# Design review: a minibinder for a bacterial cytokinin phosphoribohydrolase

The target was a bacterial cytokinin riboside 5'-monophosphate phosphoribohydrolase. Its site was a largely hydrophobic helical surface bordered by charged residues.

Target sequence: MKPKKGNKSKTKQKNISITPDYRLAKILEEPDEKTSPWRIFKILADFISGYEFLKRYDLAVSIFGSARRGFEDEVYLEAQKLGHKLAKVGFAVITGGGPGIMEAANKGAHEAGGKSVGINIQLPAEQKTNPFVKESIAVNYFFVRKLMLSFASEVYIFFPGGFGTLDEFFELITLIQTKKSKPIPIILVNREYWSPLLEWLRKDVYEKDHAIDKEDMELYRLVDSADEAFQLILKWENNKCSRREIVP

Starting binder sequence: MSDDEDDEEFLRALEEFGREVFKQLYKEAKSGPGKRLVEVFAKEFFKRLSKALGDKVPTPEEVLRIIKR

Folding the sequences together gives this model.
Amino acid sequence: MKPKKGNKSKTKQKNISITPDYRLAKILEEPDEKTSPWRIFKILADFISGYEFLKRYDLAVSIFGSARRGFEDEVYLEAQKLGHKLAKVGFAVITGGGPGIMEAANKGAHEAGGKSVGINIQLPAEQKTNPFVKESIAVNYFFVRKLMLSFASEVYIFFPGGFGTLDEFFELITLIQTKKSKPIPIILVNREYWSPLLEWLRKDVYEKDHAIDKEDMELYRLVDSADEAFQLILKWENNKCSRREIVP
Amino acid sequence: MSDDEDDEEFLRALEEFGREVFKQLYKEAKSGPGKRLVEVFAKEFFKRLSKALGDKVPTPEEVLRIIKR
Repeated sequence: MKPKKGNKSKTKQKNISITPDYRLAKILEEPDEKTSPWRIFKILADFISGYEFLKRYDLAVSIFGSARRGFEDEVYLEAQKLGHKLAKVGFAVITGGGPGIMEAANKGAHEAGGKSVGINIQLPAEQKTNPFVKESIAVNYFFVRKLMLSFASEVYIFFPGGFGTLDEFFELITLIQTKKSKPIPIILVNREYWSPLLEWLRKDVYEKDHAIDKEDMELYRLVDSADEAFQLILKWENNKCSRREIVP
Repeated sequence: MSDDEDDEEFLRALEEFGREVFKQLYKEAKSGPGKRLVEVFAKEFFKRLSKALGDKVPTPEEVLRIIKR
């Protein structure tokens, strides 16, 4: 008789605990790539496929946000509106292909008749691609997907979200900070959601601990709405973030 | 097959192939975002390859010299 099949059977034996052995094993297996030459080859294949897929989109934005919001939510509607506006002026709208804000952005882009793009993970048969993604790629490795999402676009837009959204935001600003050579436009939408985090960065990370420079807090722009985000993006496109860097 | 020498030989071949792949992708990339994507992919690839080989991980500048050739 199998003692526990997992559901809440760990409840009968568990303390308050996380099950770190399972999660740690997953983490450790990922870093164990150097023991499998075939894994390195598959990573290269993911990179080639990812580049070939994304090079089709000369003008793109990446949009991130919570996977948990539904269509009647105000943040969802703002993301849908922004995706629509951006697609209408020629931006490919790129997301991770999931539900919530990603779906909203893809829905807006699709409804505008524009390019609605998803970068998914290739898992056993069950991908959760939202129905408004019309062009997609599935890669084998999560870190490849993150890199594609972080570097595929000319503008990166973050709506309110959970740990995945924050993870992506901090990864992106860290990559910019350590290079300093290439400003990448980053917009945070929803002042109420983001202000507490940004205030914490200023007070504790910058002023108290001196862990970042003042200029590091200028890597992003905070706006309140899709309309404000859209106007800022149009301004950047007219000045320097788009047209002149592409053509020979 | 799981001989360390065979694995190393395969990884060294993959290293050479990867150098040529990323040089070509970098040349094909016409835009700032495209070039940056190739740079990031190359840095990550060579980091993981070097760790698998037990070699010193190349610096970002060393990777850029490889792919800009």

The site centred on target helices running through P37–K55 and F143–F151, which the 69-residue binder met with its own helices 1 and 2. Every structure and binding verdict here was computed, and none was measured. Each round made one replacement in the current lead, initially the starting design, and only predicted improvements were carried forward.

## Round 1: V38Y

V38Y enlarged a helix 2 valine that rested against target Y51. The variant was flagged as probably looser than the current lead. The tyrosine only grazed Y51, and binder L37 lost its contact with that ring. Although binder R36 gained polar contacts nearby, the larger side chain seemed to disrupt the fit around Y51.

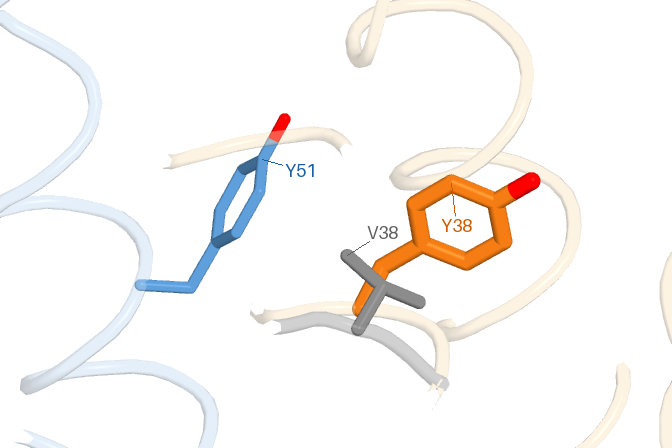
V38Y beside target Y51, with the old side chain gray, the new one orange and target residues blue. Throughout, dashed lines are the polar contacts of just the one model drawn; only those that persist from model to model count as bonds in the text.

## Round 2: S31D

S31D put an acid in the binder's loop, where serine had no lasting target contact. With it, the current lead was predicted to be roughly matched. The aspartate found no partner either. Binder K30 gained a salt bridge to target D58 while R36 and V40 lost some packing, changes that may have cancelled out.

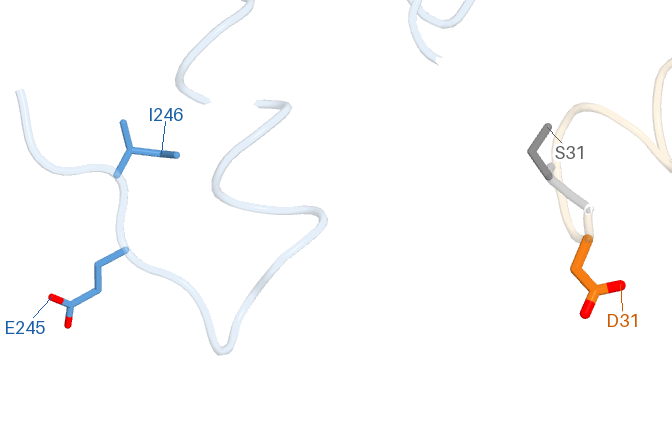
S31D with target E245 and I246.

## Round 3: F41Q

F41Q replaced a helix 2 phenylalanine nestled among target F47, Y51, L147 and M148. The variant was expected to fall far short of the current lead in binding. No reliable bound arrangement emerged, suggesting that a polar amide could not stand in for the ring in this hydrophobic patch.

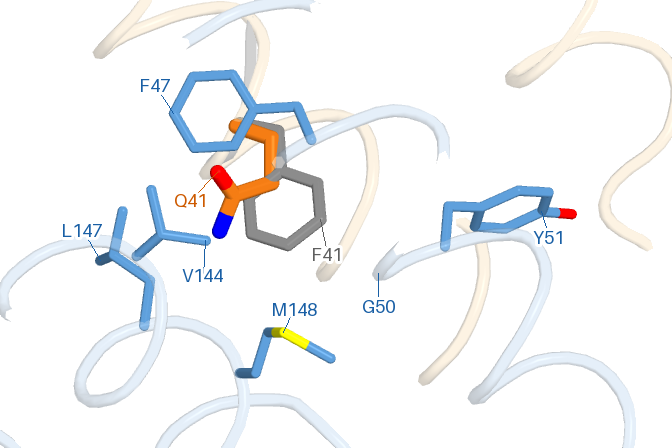
The F41Q variant laid onto the earlier design's pose, with target F47, Y51, L147 and M148.

## Round 4: A52D

A52D added charge to a helix 2 position touching target I40. Introducing it lowered predicted affinity. The aspartate kept that contact and formed a salt bridge with target R39, but binder R48 now lay near R39 too. That repulsion, or the cost of placing an acid against isoleucine, may have outweighed the new pairing.

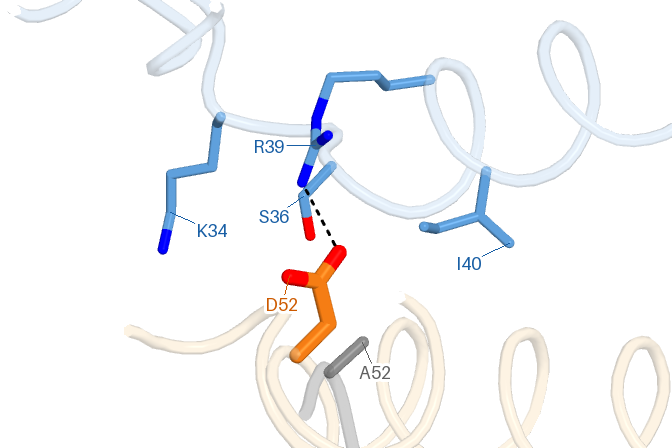
A52D with target R39 and I40.

## Round 5: R48A

R48A shortened the helix 2 arginine that lay against target F143. Predicted affinity afterwards stood far below that of the current lead. The model could not place the binder with confidence. Arginine's long stem and flat tip can cover an aromatic ring, a role alanine was probably too short to fill.

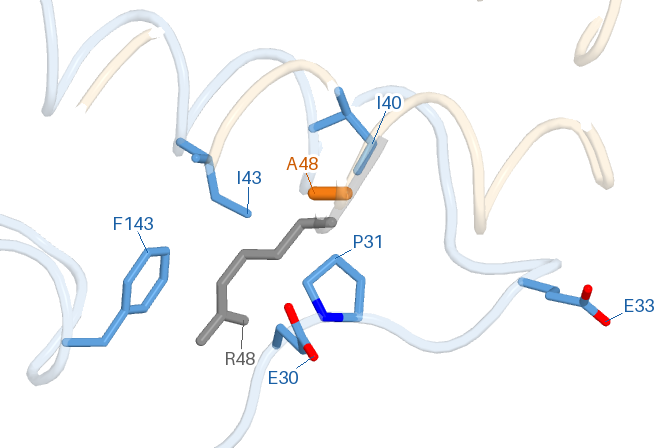
R48A with target I40, I43 and F143.

## Round 6: P33G

P33G exchanged a proline at the start of helix 2 that brushed target F151 and E154. The result was flagged as a probably weaker binder than the current lead. Glycine made no stable contact, and binder F41 came away from target L147. A more flexible backbone, with no side chain to compensate, was a plausible cause.

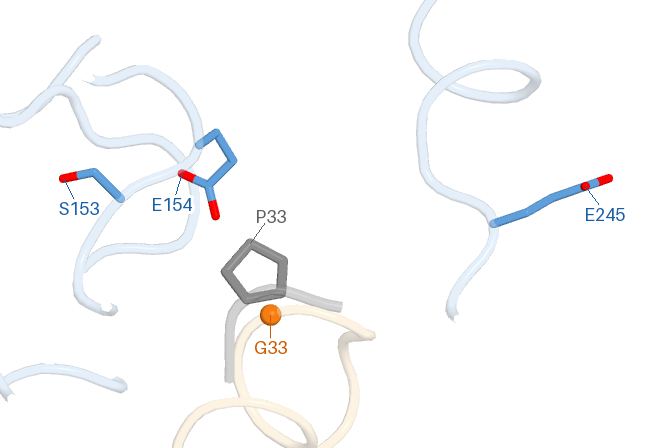
P33G with target S153 and E154.

## Round 7: L49Q

L49Q changed a helix 2 leucine in only faint contact with target I40. Against this variant, the current lead was predicted to be much the better binder. Glutamine touched I40 just as lightly, so the direct contacts explained little. The leucine may have helped hold the binder's own helices together.

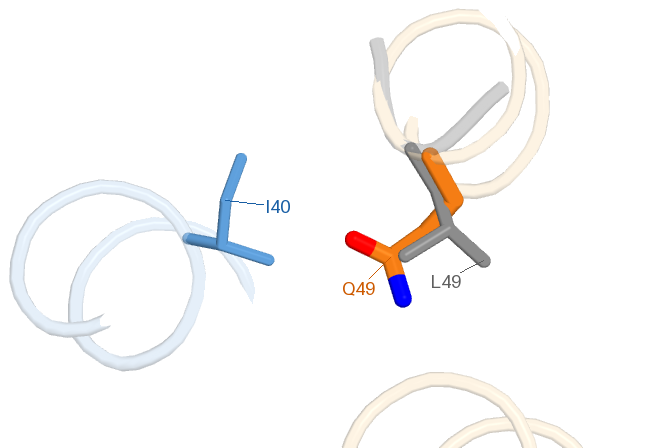
L49Q with target I40.

## Round 8: A52M

A52M placed a long hydrophobic side chain where the binder's alanine met target I40. Given this replacement, binding was expected to trail the current lead by a wide margin. Methionine reached target T35 and S36 as well as I40, but the binder shifted, and its F10, L11 and R36 each lost packing. Together with A52D, this suggested room for only a small residue.

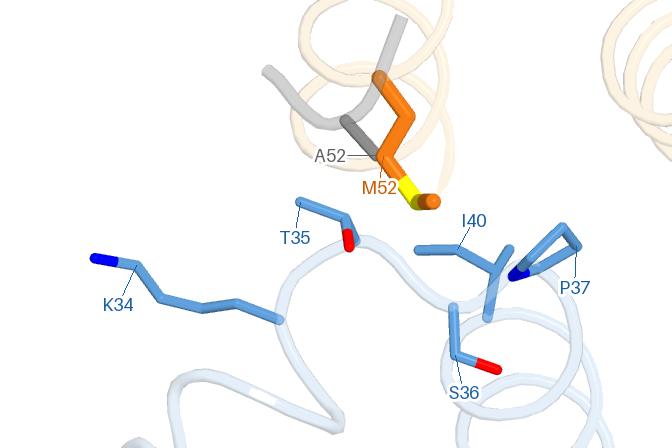
A52M with target T35, S36 and I40.

## Round 9: E44Q

E44Q neutralized a helix 2 glutamate lying against target F47, F143 and L147. Introducing it sharply reduced predicted affinity. Glutamine retained F47 and L147 but lost F143. The glutamate had shown no salt bridge to the target, so its charge may have acted indirectly, perhaps by positioning binder R48 one turn away.

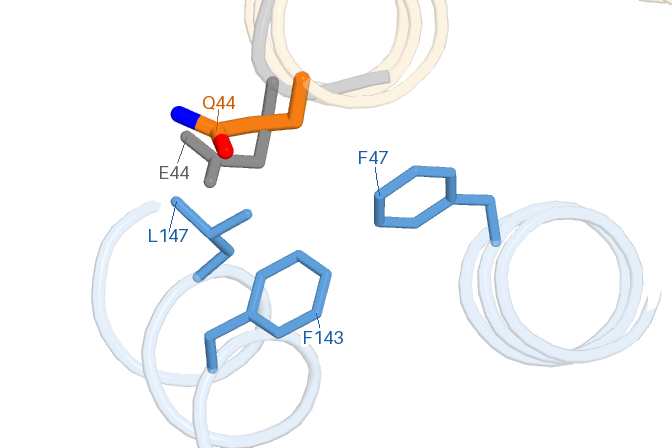
E44Q with target F47, F143 and L147.

## Round 10: L14M

L14M replaced a helix 1 leucine in contact with target I40 and F41. Computed affinity came out below that of the current lead. Methionine kept both partners and added target L44, while binder R48 sat close to target R39. The contacts gave no clear explanation, though the stiffer, branched leucine may have fitted better.

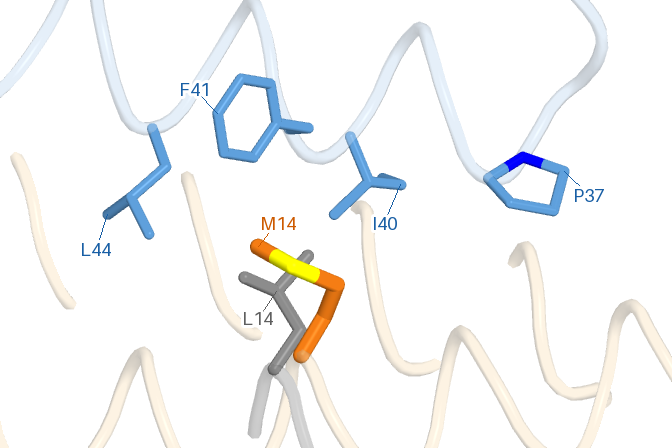
L14M with target I40, F41 and L44.

## Round 11: E44F

E44F put an aromatic ring where the binder's glutamate met target F47, F143 and L147. The variant was flagged as probably far looser than the current lead. Phenylalanine touched the same residues, and binder L49 gained contact with target I40, but binder R48 left F143 and A52 left I40. As with E44Q, removing the acid appeared to unsettle the region around F143.

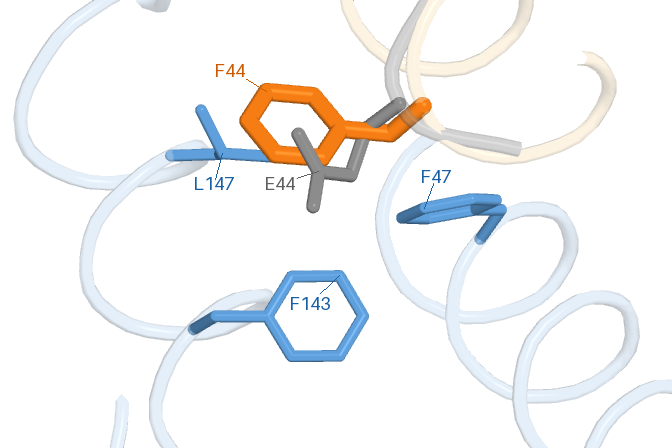
E44F with target F47, F143 and L147.

## Round 12: F41A

F41A trimmed away the binder ring that contacted target F47, Y51, L147 and M148. With this replacement, the current lead was expected to bind far better than the variant. As with glutamine, no dependable model of the complex resulted. Alanine is nonpolar, so the position apparently needed bulk as well as hydrophobicity.

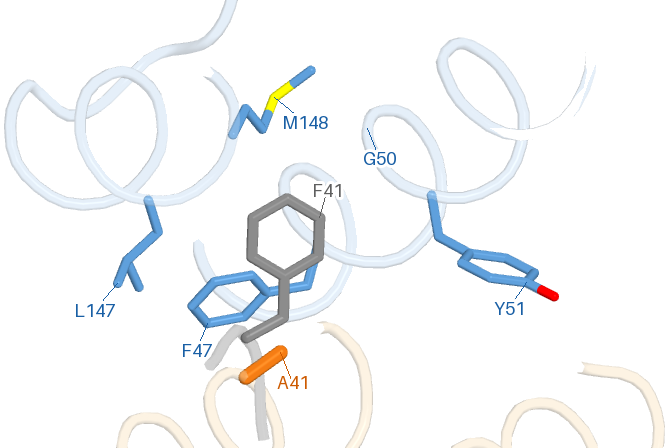
F41A with target F47, Y51, L147 and M148.

## Round 13: G34K

G34K added a long, basic side chain early in helix 2, where glycine had just skimmed target Y51. The variant was expected to surpass the current lead in binding, and it took over that role. Lysine lay along target L54 and K55 and hydrogen-bonded to the backbone of Y57, although binder A52 lost contact with I40. Its stem and amine probably engaged a rim that glycine could not reach.

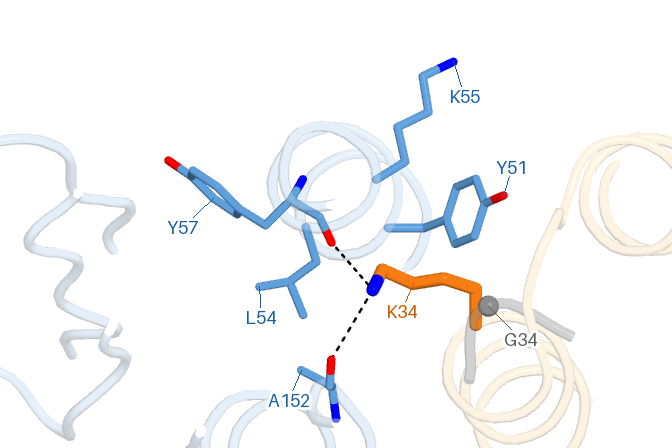
G34K with target Y51, L54, K55 and Y57.

## Round 14: L37Y

L37Y enlarged a helix 2 leucine seated among target Y51, L54 and F151. Introducing it into the G34K lead lowered modelled affinity. Tyrosine extended to target F47, G50, L147 and M148 and hydrogen-bonded to the F47 backbone. However, binder F41 lost Y51 and M148, so the new ring seemed to compete with an existing anchor.

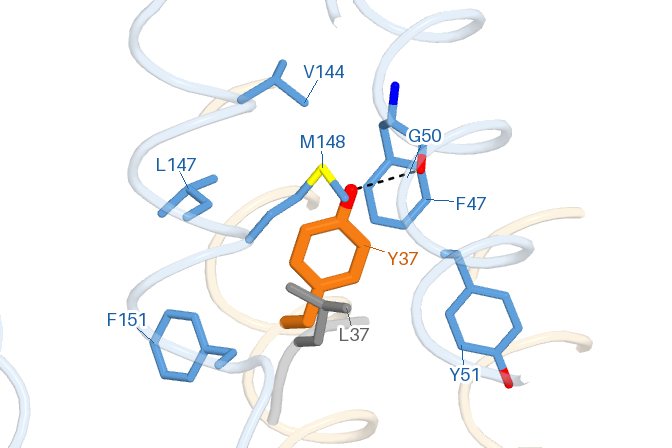
L37Y with target F47, Y51, L54, M148 and F151.

## Round 15: P33K

P33K replaced the binder proline, which in the current lead rested on target S153 and E154. Predicted affinity stood above that of the current lead, so P33K was carried forward alongside G34K. The new lysine packed against target A152 and E154, formed a salt bridge with E154 and hydrogen-bonded to the Y57 and A152 backbones.

Binder K34 also rearranged, trading L54 and Y57 for packing on Y51, a hydrogen bond to the K55 backbone and a salt bridge with D58. Unlike glycine, lysine offered reach and positive charge, which likely suited this acidic edge.

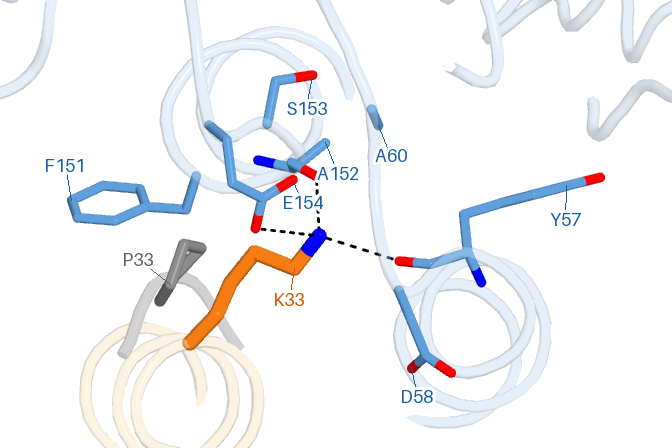
P33K with target Y57, D58, A152 and E154.

## Round 16: F10Y

F10Y added a hydroxyl to a helix 1 ring touching target P37 and F41. The variant was flagged as probably indistinguishable from the current lead, which stayed in place. Tyrosine kept P37 but lost F41, while binder L14 picked up P37. The exchange may have been about even.

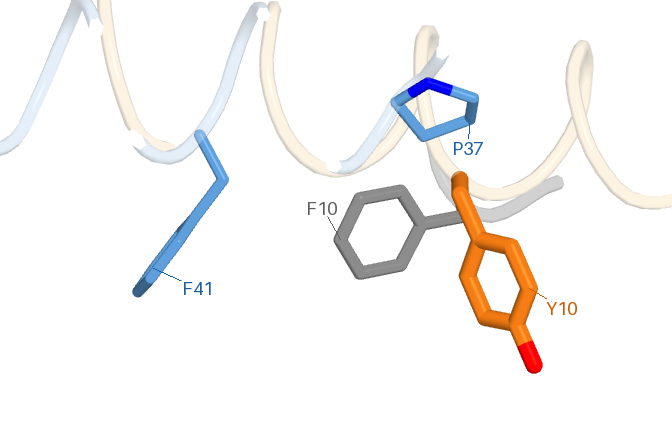
F10Y with target P37 and F41.

## Round 17: E28M

E28M removed a helix 1 acid that sat near the like-charged target E52. In this comparison, the current lead was predicted to remain the better binder. Methionine found no consistent partner, binder F10 and F22 lost aromatic contacts, and binder K34 lost its backbone hydrogen bond. The glutamate had paired with target K55 in the starting design, so its charge may have been useful despite E52.

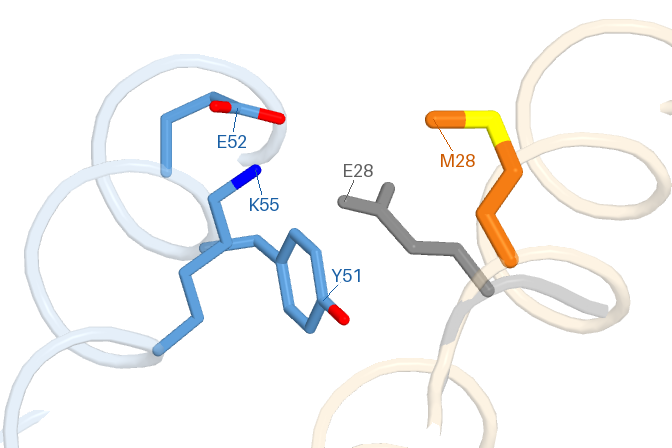
E28M with target Y51, E52 and K55.

## Round 18: K34Y

K34Y replaced the binder lysine that packed against target Y51 and K55, bonded to the K55 backbone and paired with D58. The variant was expected to fall short of the current lead. Tyrosine preserved the packing and backbone bond and added hydrogen bonds to Y57 and D58, but the salt bridge disappeared. Positive charge probably counted for more here than extra neutral bonds.

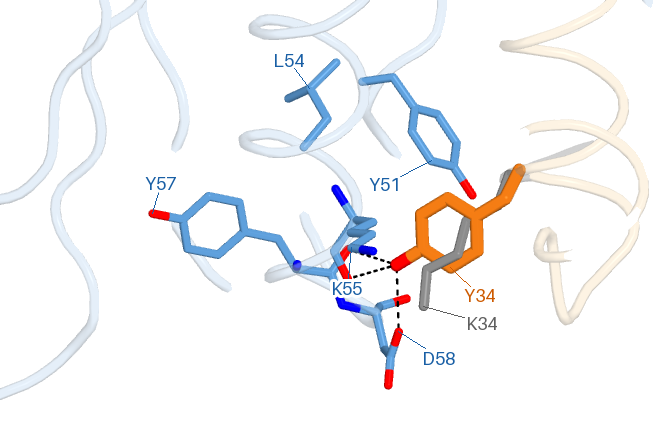
K34Y with target Y51, K55, Y57 and D58.

## The final design

The best design carried P33K/G34K. It was predicted to bind far better than the starting design, with a confidently modelled interface.

Final binder sequence: MSDDEDDEEFLRALEEFGREVFKQLYKEAKSGKKKRLVEVFAKEFFKRLSKALGDKVPTPEEVLRIIKR

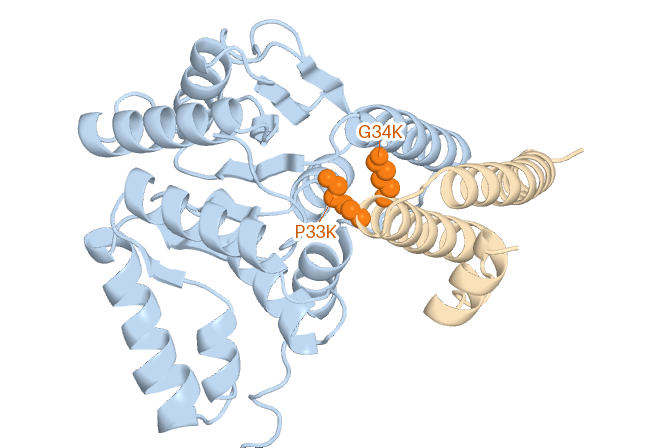
The final complex, with the target pale blue, the binder pale orange and the side chains that differ from the start as orange spheres.

## What the predictions favored

The predictions favored a hydrophobic centre with a basic edge. Binder F41 supplied a large aromatic anchor against target F47, Y51 and M148, flanked by medium-sized aliphatic L37 and V38. Around target F143, binder E44 and R48 were preferred to every alternative tried. Near target I40, leucines at binder positions 14 and 49 and a small alanine at 52 fared best. Lysines at 33 and 34 supplied both gains, reaching target E154, D58 and nearby backbone. Position 10 accepted either aromatic residue tested, and 31 tolerated an acid.

The predictions argued against shrinking the F41 anchor, crowding it with tyrosine at 37 or 38, enlarging position 52, or removing the charged side chains at 28, 34, 44 and 48. Added contacts often came with weaker predicted binding, particularly when neighbouring residues lost theirs.